# Nanobody variants against a BppU N-terminal domain-containing protein

The target is a BppU N-terminal domain-containing protein from Erysipelotrichaceae.

Target sequence: MNDIELIRGDTLILDLSITDMDGEAYELQPDDECLFTVKKNVYKKDPVIQKRITGSSFQIEPKDTESLSFGSYVYDVQLTLVSGEVHTIIPPSAFKVLEEVTW

Starting nanobody, numbered sequentially along the chain: EVQLVESGGGLVQAGGFLRLSCELRGSSFGTAIIAWFRQAPGKEREFVAGMGANTYYAEFVKGRFTISRDNAKSTVYLQMSSLKPEDTAIYFCARTDIFVSNNYGTNFDYWGRGTQVTVSS

Structure prediction before any mutation:
Amino acid sequence: MNDIELIRGDTLILDLSITDMDGEAYELQPDDECLFTVKKNVYKKDPVIQKRITGSSFQIEPKDTESLSFGSYVYDVQLTLVSGEVHTIIPPSAFKVLEEVTW
Amino acid sequence: EVQLVESGGGLVQAGGFLRLSCELRGSSFGTAIIAWFRQAPGKEREFVAGMGANTYYAEFVKGRFTISRDNAKSTVYLQMSSLKPEDTAIYFCARTDIFVSNNYGTNFDYWGRGTQVTVSS
């Protein structure tokens, strides 16, 4: 449902809406760890992209994808609170890197 | 249960104005990402405008429409001006948790029933 597609090397802006267990809006705190993580597949240990989210918007930059092979990857967004609680904000979803047509 | 309720549609002459409203019920409004879509008969549904941390407009809007929000009323508005017969469609609002700047038409998980806008020549 939350699939992302982009042409390799493009800049992409993402807006994110976070709610707590009661359905109330949640504002990320400085000590929170909210991570956008892309992997080749769910079984890989090492991400190909990992970015810390500090607000309600973030970017995928050209350098994040310029060295990636074309194809389908998986991503999620996970919030870890200071308490150690871990919350999945965006469940595992497709991240597709498409080939540019211009040479 | 999350509900989106559109209102404000109607019949208007070309060059006219309308303000559409989208009320979010059953969920927190404060950080909700809300967008407007439209669908004309025989056409695919298309993105019009969206609002999360950033504001986004489809190219065909060209400054004619403005999206805004009133958190106290849990409502997102679409102020439409300089309306053209081509703007005739059912207008829907929708909600998502993530919005991507290059793909306005996907990943919306809640939809309203729509409100009809008809622009006569």

All structures and outcomes here come from computed predictions of the interface, not from measurements.

## 1. S28N

Binder S28, in CDR1, lies against target E24 and hydrogen-bonds to the backbone at G23 and A25. Due to S28N, the predicted interaction is undermined. The variant has no reliable pose, but a small serine may fit this loop better than a longer amide. The starting design remains the incumbent.

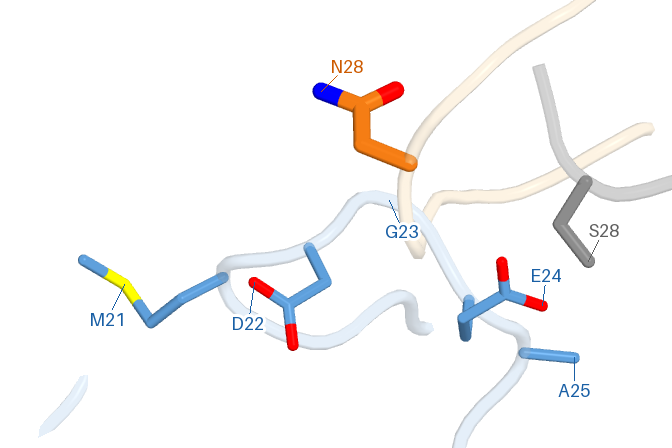
S28N laid onto the earlier pose near target G23, E24 and A25, with the old side chain gray, the new one orange and target residues blue. Here and below, any dashes link polar atoms that lie close in one sampled model; the text follows the consensus of the predictions, so the two can differ.

## 2. S27F and R95K

Binder S27 in CDR1 grazes target G23, while R95 in CDR3 brushes target S17 and T19. The binder is altered by S27F and R95K, and its predicted grip is thereby greatly loosened. No dependable pose emerges, and the pair is dropped. Such faint contacts do not explain the loss, though either the aromatic bulk or the missing guanidinium group could disturb a loop.

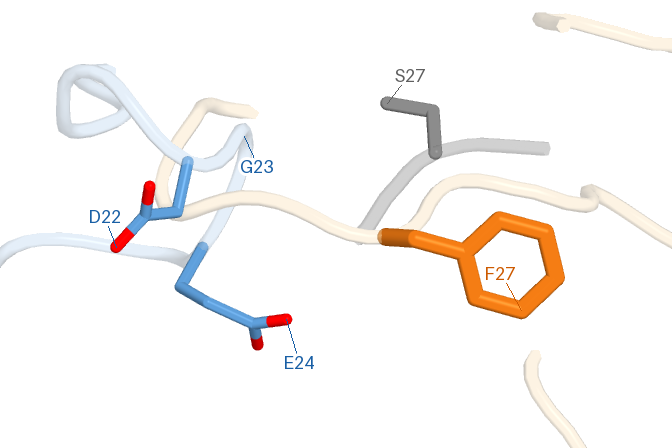
S27F laid onto the earlier pose beside target D22, G23 and E24.

## 3. A32L and I33L

In CDR1, A32 just reaches target S17, and I33 rests on target D15, L16 and S17. Once the A32L/I33L variant is adopted, the binder is expected to bind more loosely. Its placement is uncertain, and the incumbent stays. The branching of isoleucine may suit this stretch of target, but the pair cannot separate that from added bulk at position 32.

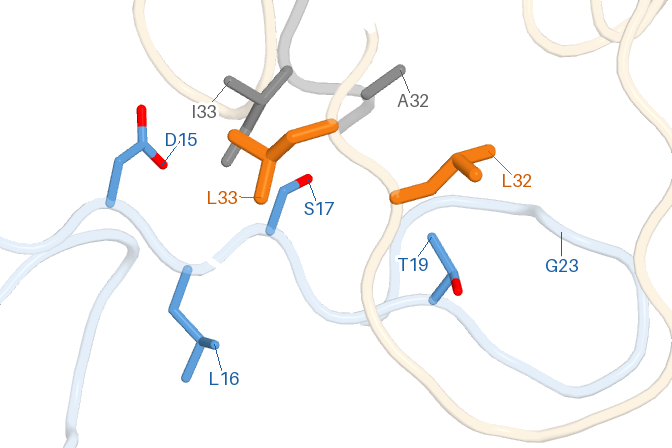
A32L and I33L near target D15, L16, S17 and T19.

## 4. T31F

Binder T31 hydrogen-bonds to target S17 through both backbone and side chain, bonds to the backbone of I18, and leans on A25. T31F is likely a wash for predicted binding. F31 keeps the backbone bond to S17 and lies against target A25 and E27. The ring's contact may compensate for the lost hydroxyl bonds. The substitution is not kept.

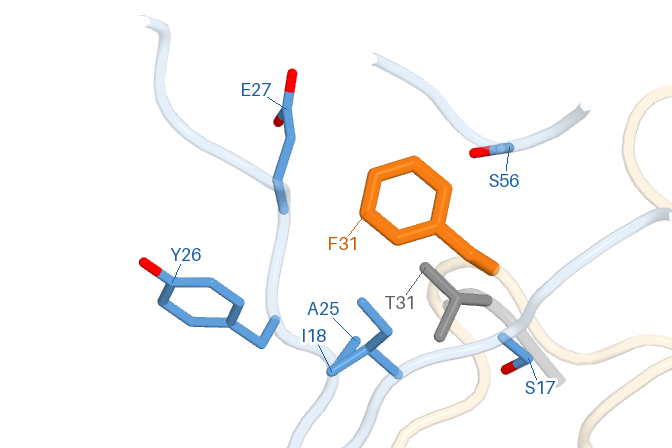
T31F among target S17, I18, A25 and E27.

## 5. S28N and R95G

Binder S28 holds the target's G23–A25 loop, and R95 lightly meets target S17 and T19. Incorporating S28N and R95G is predicted to reduce affinity. The complex cannot be placed with confidence, and the incumbent stands. S28N alone is already unfavorable, so this says little about glycine at position 95.

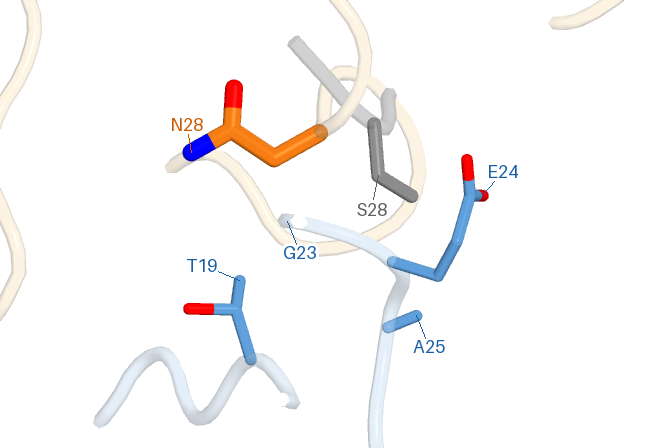
S28N near target T19, G23, E24 and A25.

## 6. I98K

Binder I98, in CDR3, nestles against target N2, L14 and I90. Should I98K be made, recognition of the target is expected to deteriorate. There is no trustworthy pose, but a charged amine is plausibly a poor partner for the nonpolar side chains of L14 and I90. Isoleucine stays.

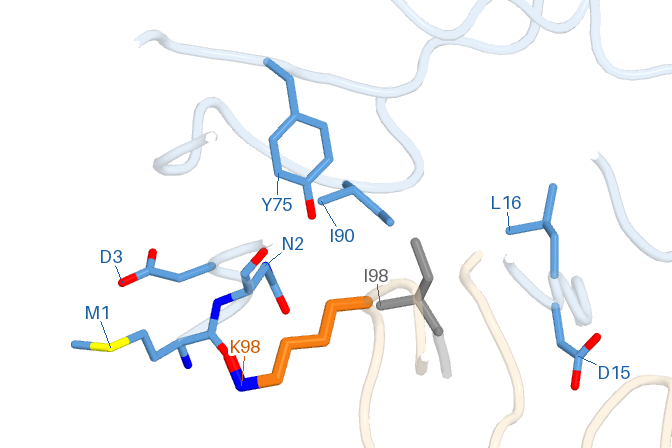
I98K with target N2, L16, Y75 and I90.

## 7. T31D and N54D

Binder T31 bonds to target S17 and I18. N54, in CDR2, sits against target D15 and hydrogen-bonds to both D15 and S57. Due to T31D and N54D, the modelled interaction is severely undermined. The variant has no settled pose and is discarded. D54 would face the target's D15 with a like charge and no side-chain donor, a plausible cause, although D31 may contribute.

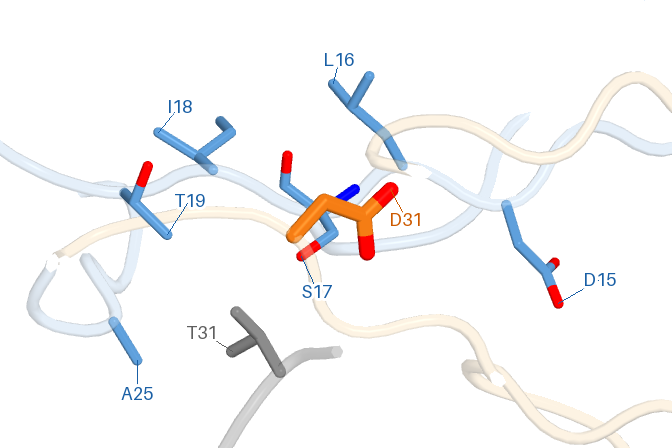
T31D laid onto the earlier pose near target S17, I18 and A25.

## 8. T96S

Binder T96, in CDR3, makes only glancing contact with target S17. The binder is altered by T96S, and its computed grip is thereby loosened. No reliable pose results, and the original contact does not account for the loss. The threonine's branching may help shape CDR3, and the incumbent retains it.

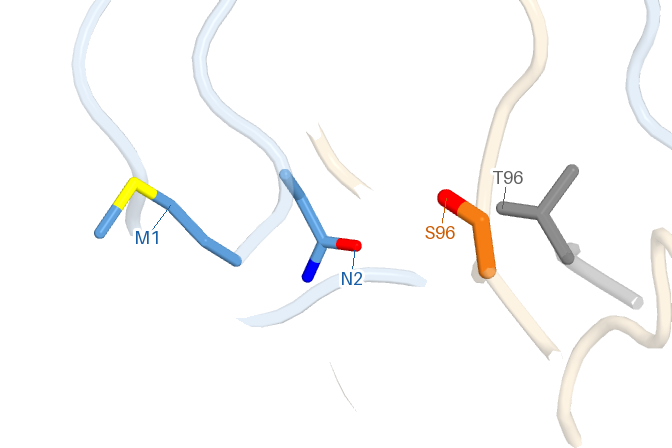
T96S with target M1 and N2.

## 9. S101F

Binder S101 lies against target I13 and bonds to its backbone through both main chain and hydroxyl. Once S101F is adopted, the binder is predicted to bind more loosely. The new contacts are uncertain. Phenylalanine cannot supply the hydroxyl bond and may crowd the strand, so the loss is chemically reasonable. Serine stays.

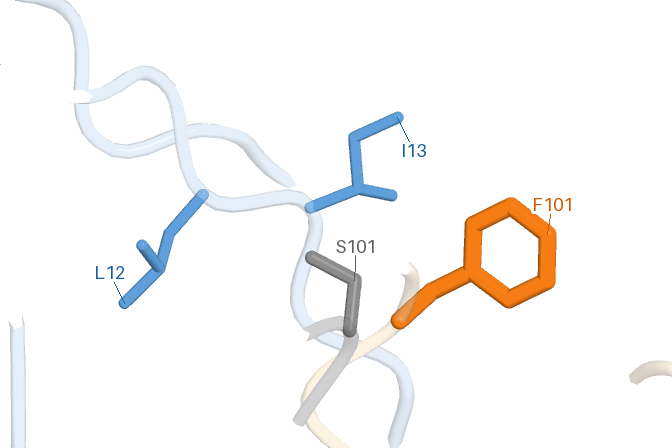
S101F beside target L12 and I13.

## 10. N54E

Binder N54 hydrogen-bonds to target D15 and S57. N54E is likely a setback for predicted binding. The variant lacks a credible pose and is set aside. As in variant 7, an acid replaces an amide beside the target's D15, and this time it acts alone, supporting the inference that negative charge is unwelcome here.

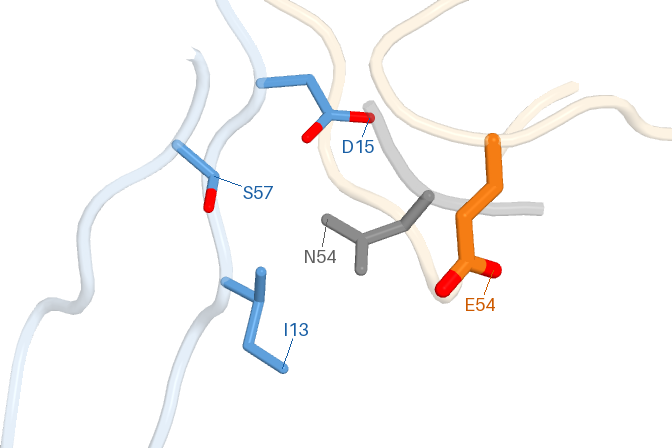
N54E near target I13, D15 and S57.

## 11. T31N and D97N

Binder T31 bonds to target S17 and I18 and touches A25, while D97 pairs backbone to backbone with S17. Incorporating T31N and D97N is predicted to boost affinity. N31 preserves the threonine's interactions and adds close contact with S17, and N97 keeps the backbone pairing. The snugger amide may help, as may removing a negative charge near an acidic target, but neither is tested alone. This variant becomes the incumbent.

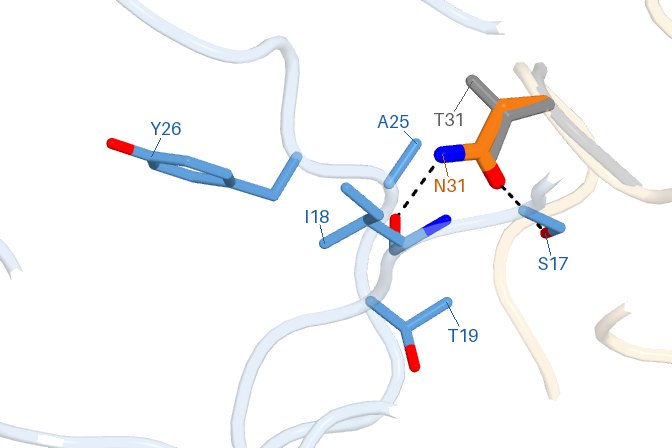
T31N with target S17, I18 and A25.

## 12. A32L

Binder A32 skims target S17. Should A32L be made, predicted recognition will continue essentially unaltered. L32 lightly touches target S17 and T19. Binder N97 gains a hydrogen bond to the S17 backbone, while N31 loses contact with target A25, and these shifts may cancel. The tolerance points to I33L as the likelier problem in variant 3, although the background differs. A32L is not carried forward.

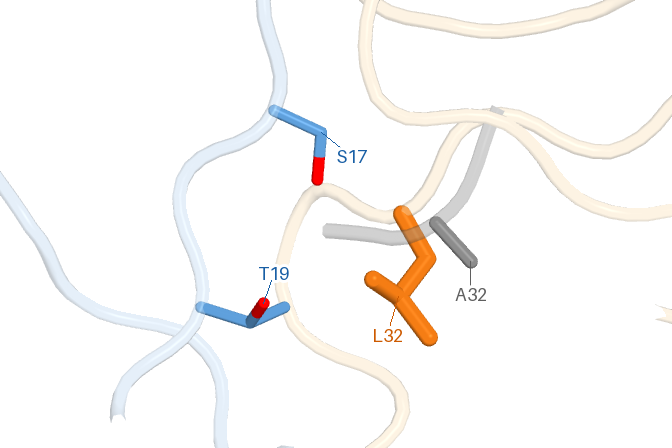
A32L beside target S17 and T19.

## 13. N31I and F99Y

Binder N31 bonds to target S17 and I18 and contacts A25, and F99 pairs its backbone with target D15. Due to N31I and F99Y, the predicted interaction is badly undermined. No pose is dependable, and the incumbent holds. Isoleucine gives up the amide's hydrogen bonds, but the nonpolar F31 is tolerated in variant 4, so polarity alone is an incomplete explanation. Isoleucine's shape or the tyrosine hydroxyl could also be responsible.

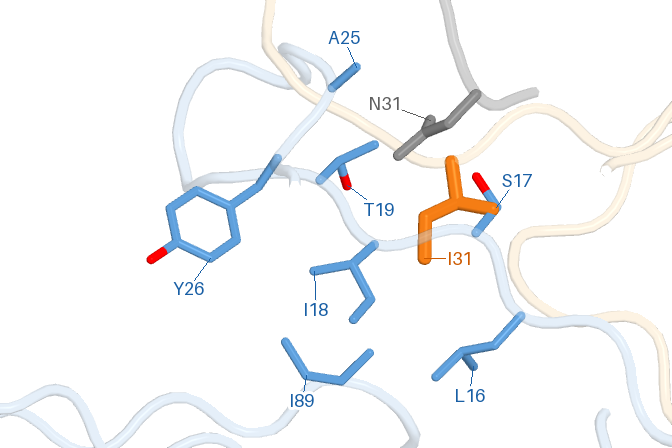
N31I laid onto the earlier pose near target S17, I18 and A25.

## 14. I98L

In the incumbent, I98 contacts target N2, L14, L16 and I90. The binder is altered by I98L, and its predicted grip is thereby tightened. L98 rests on N2 and L14, and binder S28 loses its backbone bond to target G23. These reduced contacts do not explain the gain. Leucine stays nonpolar, unlike the earlier lysine, and its shape may sit more comfortably. This variant is the new incumbent.

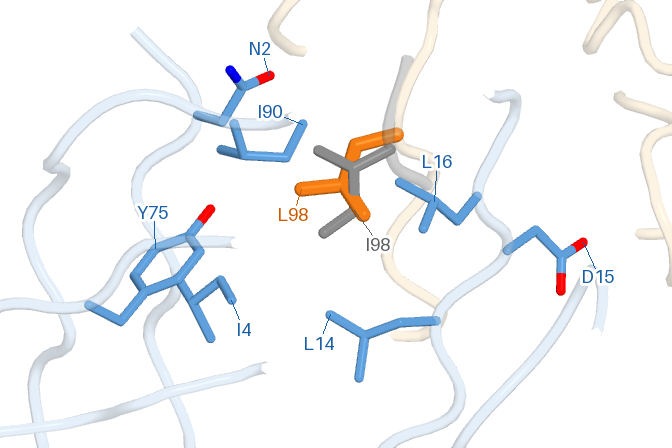
I98L among target N2, L14, L16 and I90.

## 15. G30S and F99L

Binder G30, in CDR1, has no lasting target contact, and F99 bonds to target D15 through its backbone. Once the G30S/F99L variant is adopted, the binder is expected to bind more tightly. S30 grazes target A25, L99 keeps the backbone bond, and binder N31 loses some close contact with target S17. Serine might steady CDR1, or leucine might fit CDR3 better, but the contacts settle neither possibility. Both substitutions are carried forward.

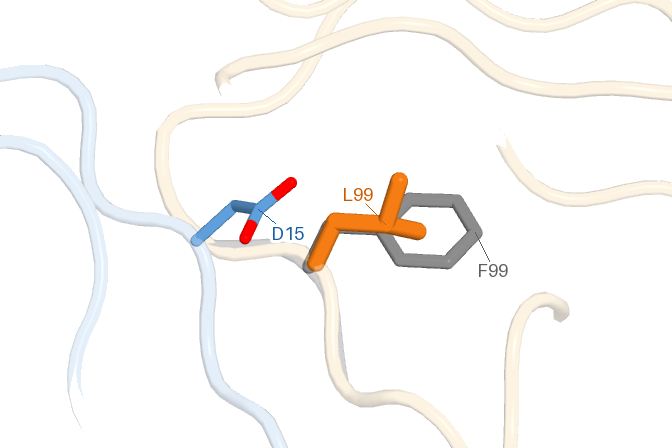
F99L beside target D15.

## 16. L99N

Binder L99 pairs with target D15 through the main chain. L99N is likely a major setback for predicted binding. The variant cannot be placed reliably, so leucine stays. Asparagine could in principle make the same backbone bond, which suggests that a nonpolar side chain, leucine or phenylalanine, supports the loop's conformation.

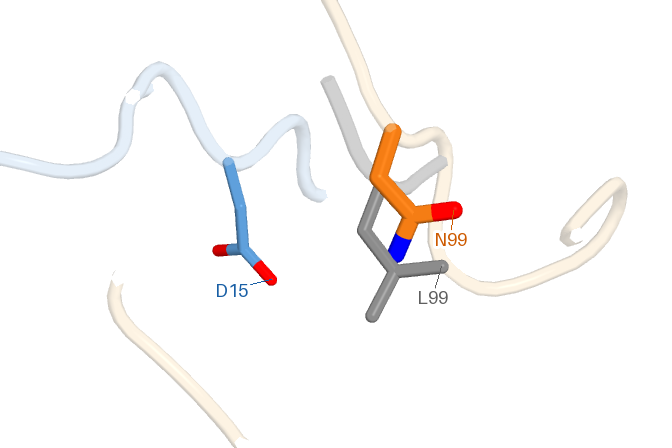
L99N beside target D15.

## 17. V100T and S101L

Binder V100 lies on target L12 and L14, and S101 hydrogen-bonds to the backbone of target I13. Incorporating V100T and S101L is predicted to reduce affinity sharply. T100 keeps only L14, while L101 loses the hydrogen bonds and merely brushes L12 and I13. Binder N31 also loses its side-chain bond to target S17, although L98 and N107 gain contact with target I4 and M1, respectively. Weakened strand pairing is a likely cause, consistent with S101F, and a hydroxyl against the target's leucines may add to it. Neither substitution is kept.

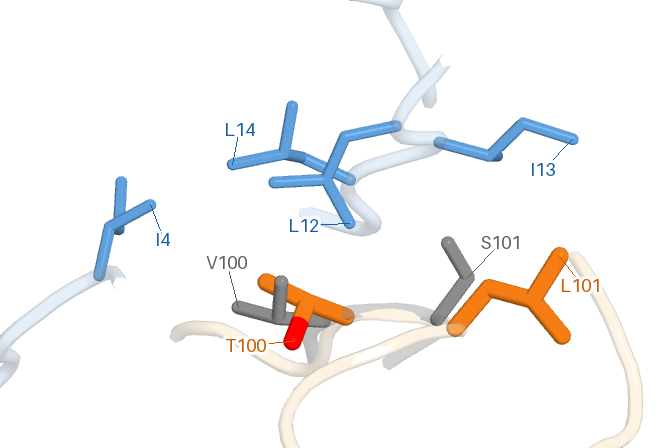
V100T and S101L along target L12, I13 and L14.

## 18. S27Y and L98G

Binder S27 is in faint contact with target G23, and L98 now sits against target L14 and I90. Should S27Y and L98G be made, recognition is expected to deteriorate greatly. No convincing pose remains, and the incumbent is retained. Glycine removes the nonpolar contact and probably makes CDR3 more flexible. However, variant 2 also combines an aromatic at position 27 with a large loss, so either substitution may be responsible.

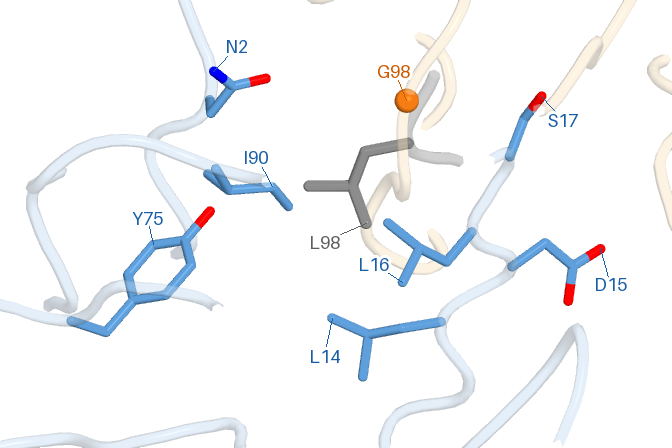
L98G laid onto the earlier pose near target L14, L16 and I90.

## The best design

The best design is variant 15, which carries G30S, T31N, D97N, I98L and F99L. Its interface is modelled with confidence, and its predicted binding is far better than that of the start.

Final sequence: EVQLVESGGGLVQAGGFLRLSCELRGSSFSNAIIAWFRQAPGKEREFVAGMGANTYYAEFVKGRFTISRDNAKSTVYLQMSSLKPEDTAIYFCARTNLLVSNNYGTNFDYWGRGTQVTVSS

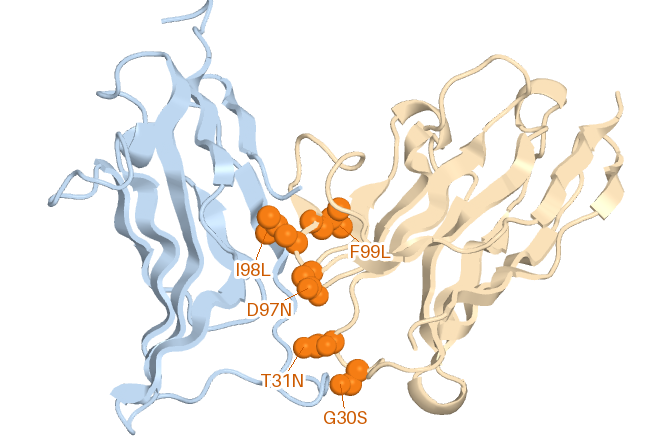
The final complex, with the target pale blue, the binder pale orange and side chains that differ from the start as orange spheres.

## What this target wants

The predictions favor a CDR3 that runs along the target's L12–S17 segment, with binder positions 97, 99 and 101 pairing their backbones with target S17, D15 and I13. Nonpolar side chains suit positions 98 to 100: leucine at 98 against target L14 and I90, leucine at 99, and valine at 100 against target L12 and L14. Serine at 101 adds a hydroxyl bond, and binder N102 reaches the backbone of target E5.

Around target D15, the favored binder residues are neutral hydrogen-bond donors, N54 and Y56, alongside the backbone of A53 and the nonpolar I33. In CDR1, a small serine suits position 28. Asparagine at 31, bonding to target S17 and I18, is favored together with asparagine at 97, although position 31 also accepts phenylalanine in the starting design.

The predictions argue against an acid at binder position 54, lysine at 98, asparagine at 28 or 99, serine at 96 and bulk at 101. Aromatics at 27, leucine at 33 and glycine at 98 are also suspect, but are tested only in pairs. Positions with little side-chain contact, such as 96 and 99, can still matter, perhaps by holding the loop in shape.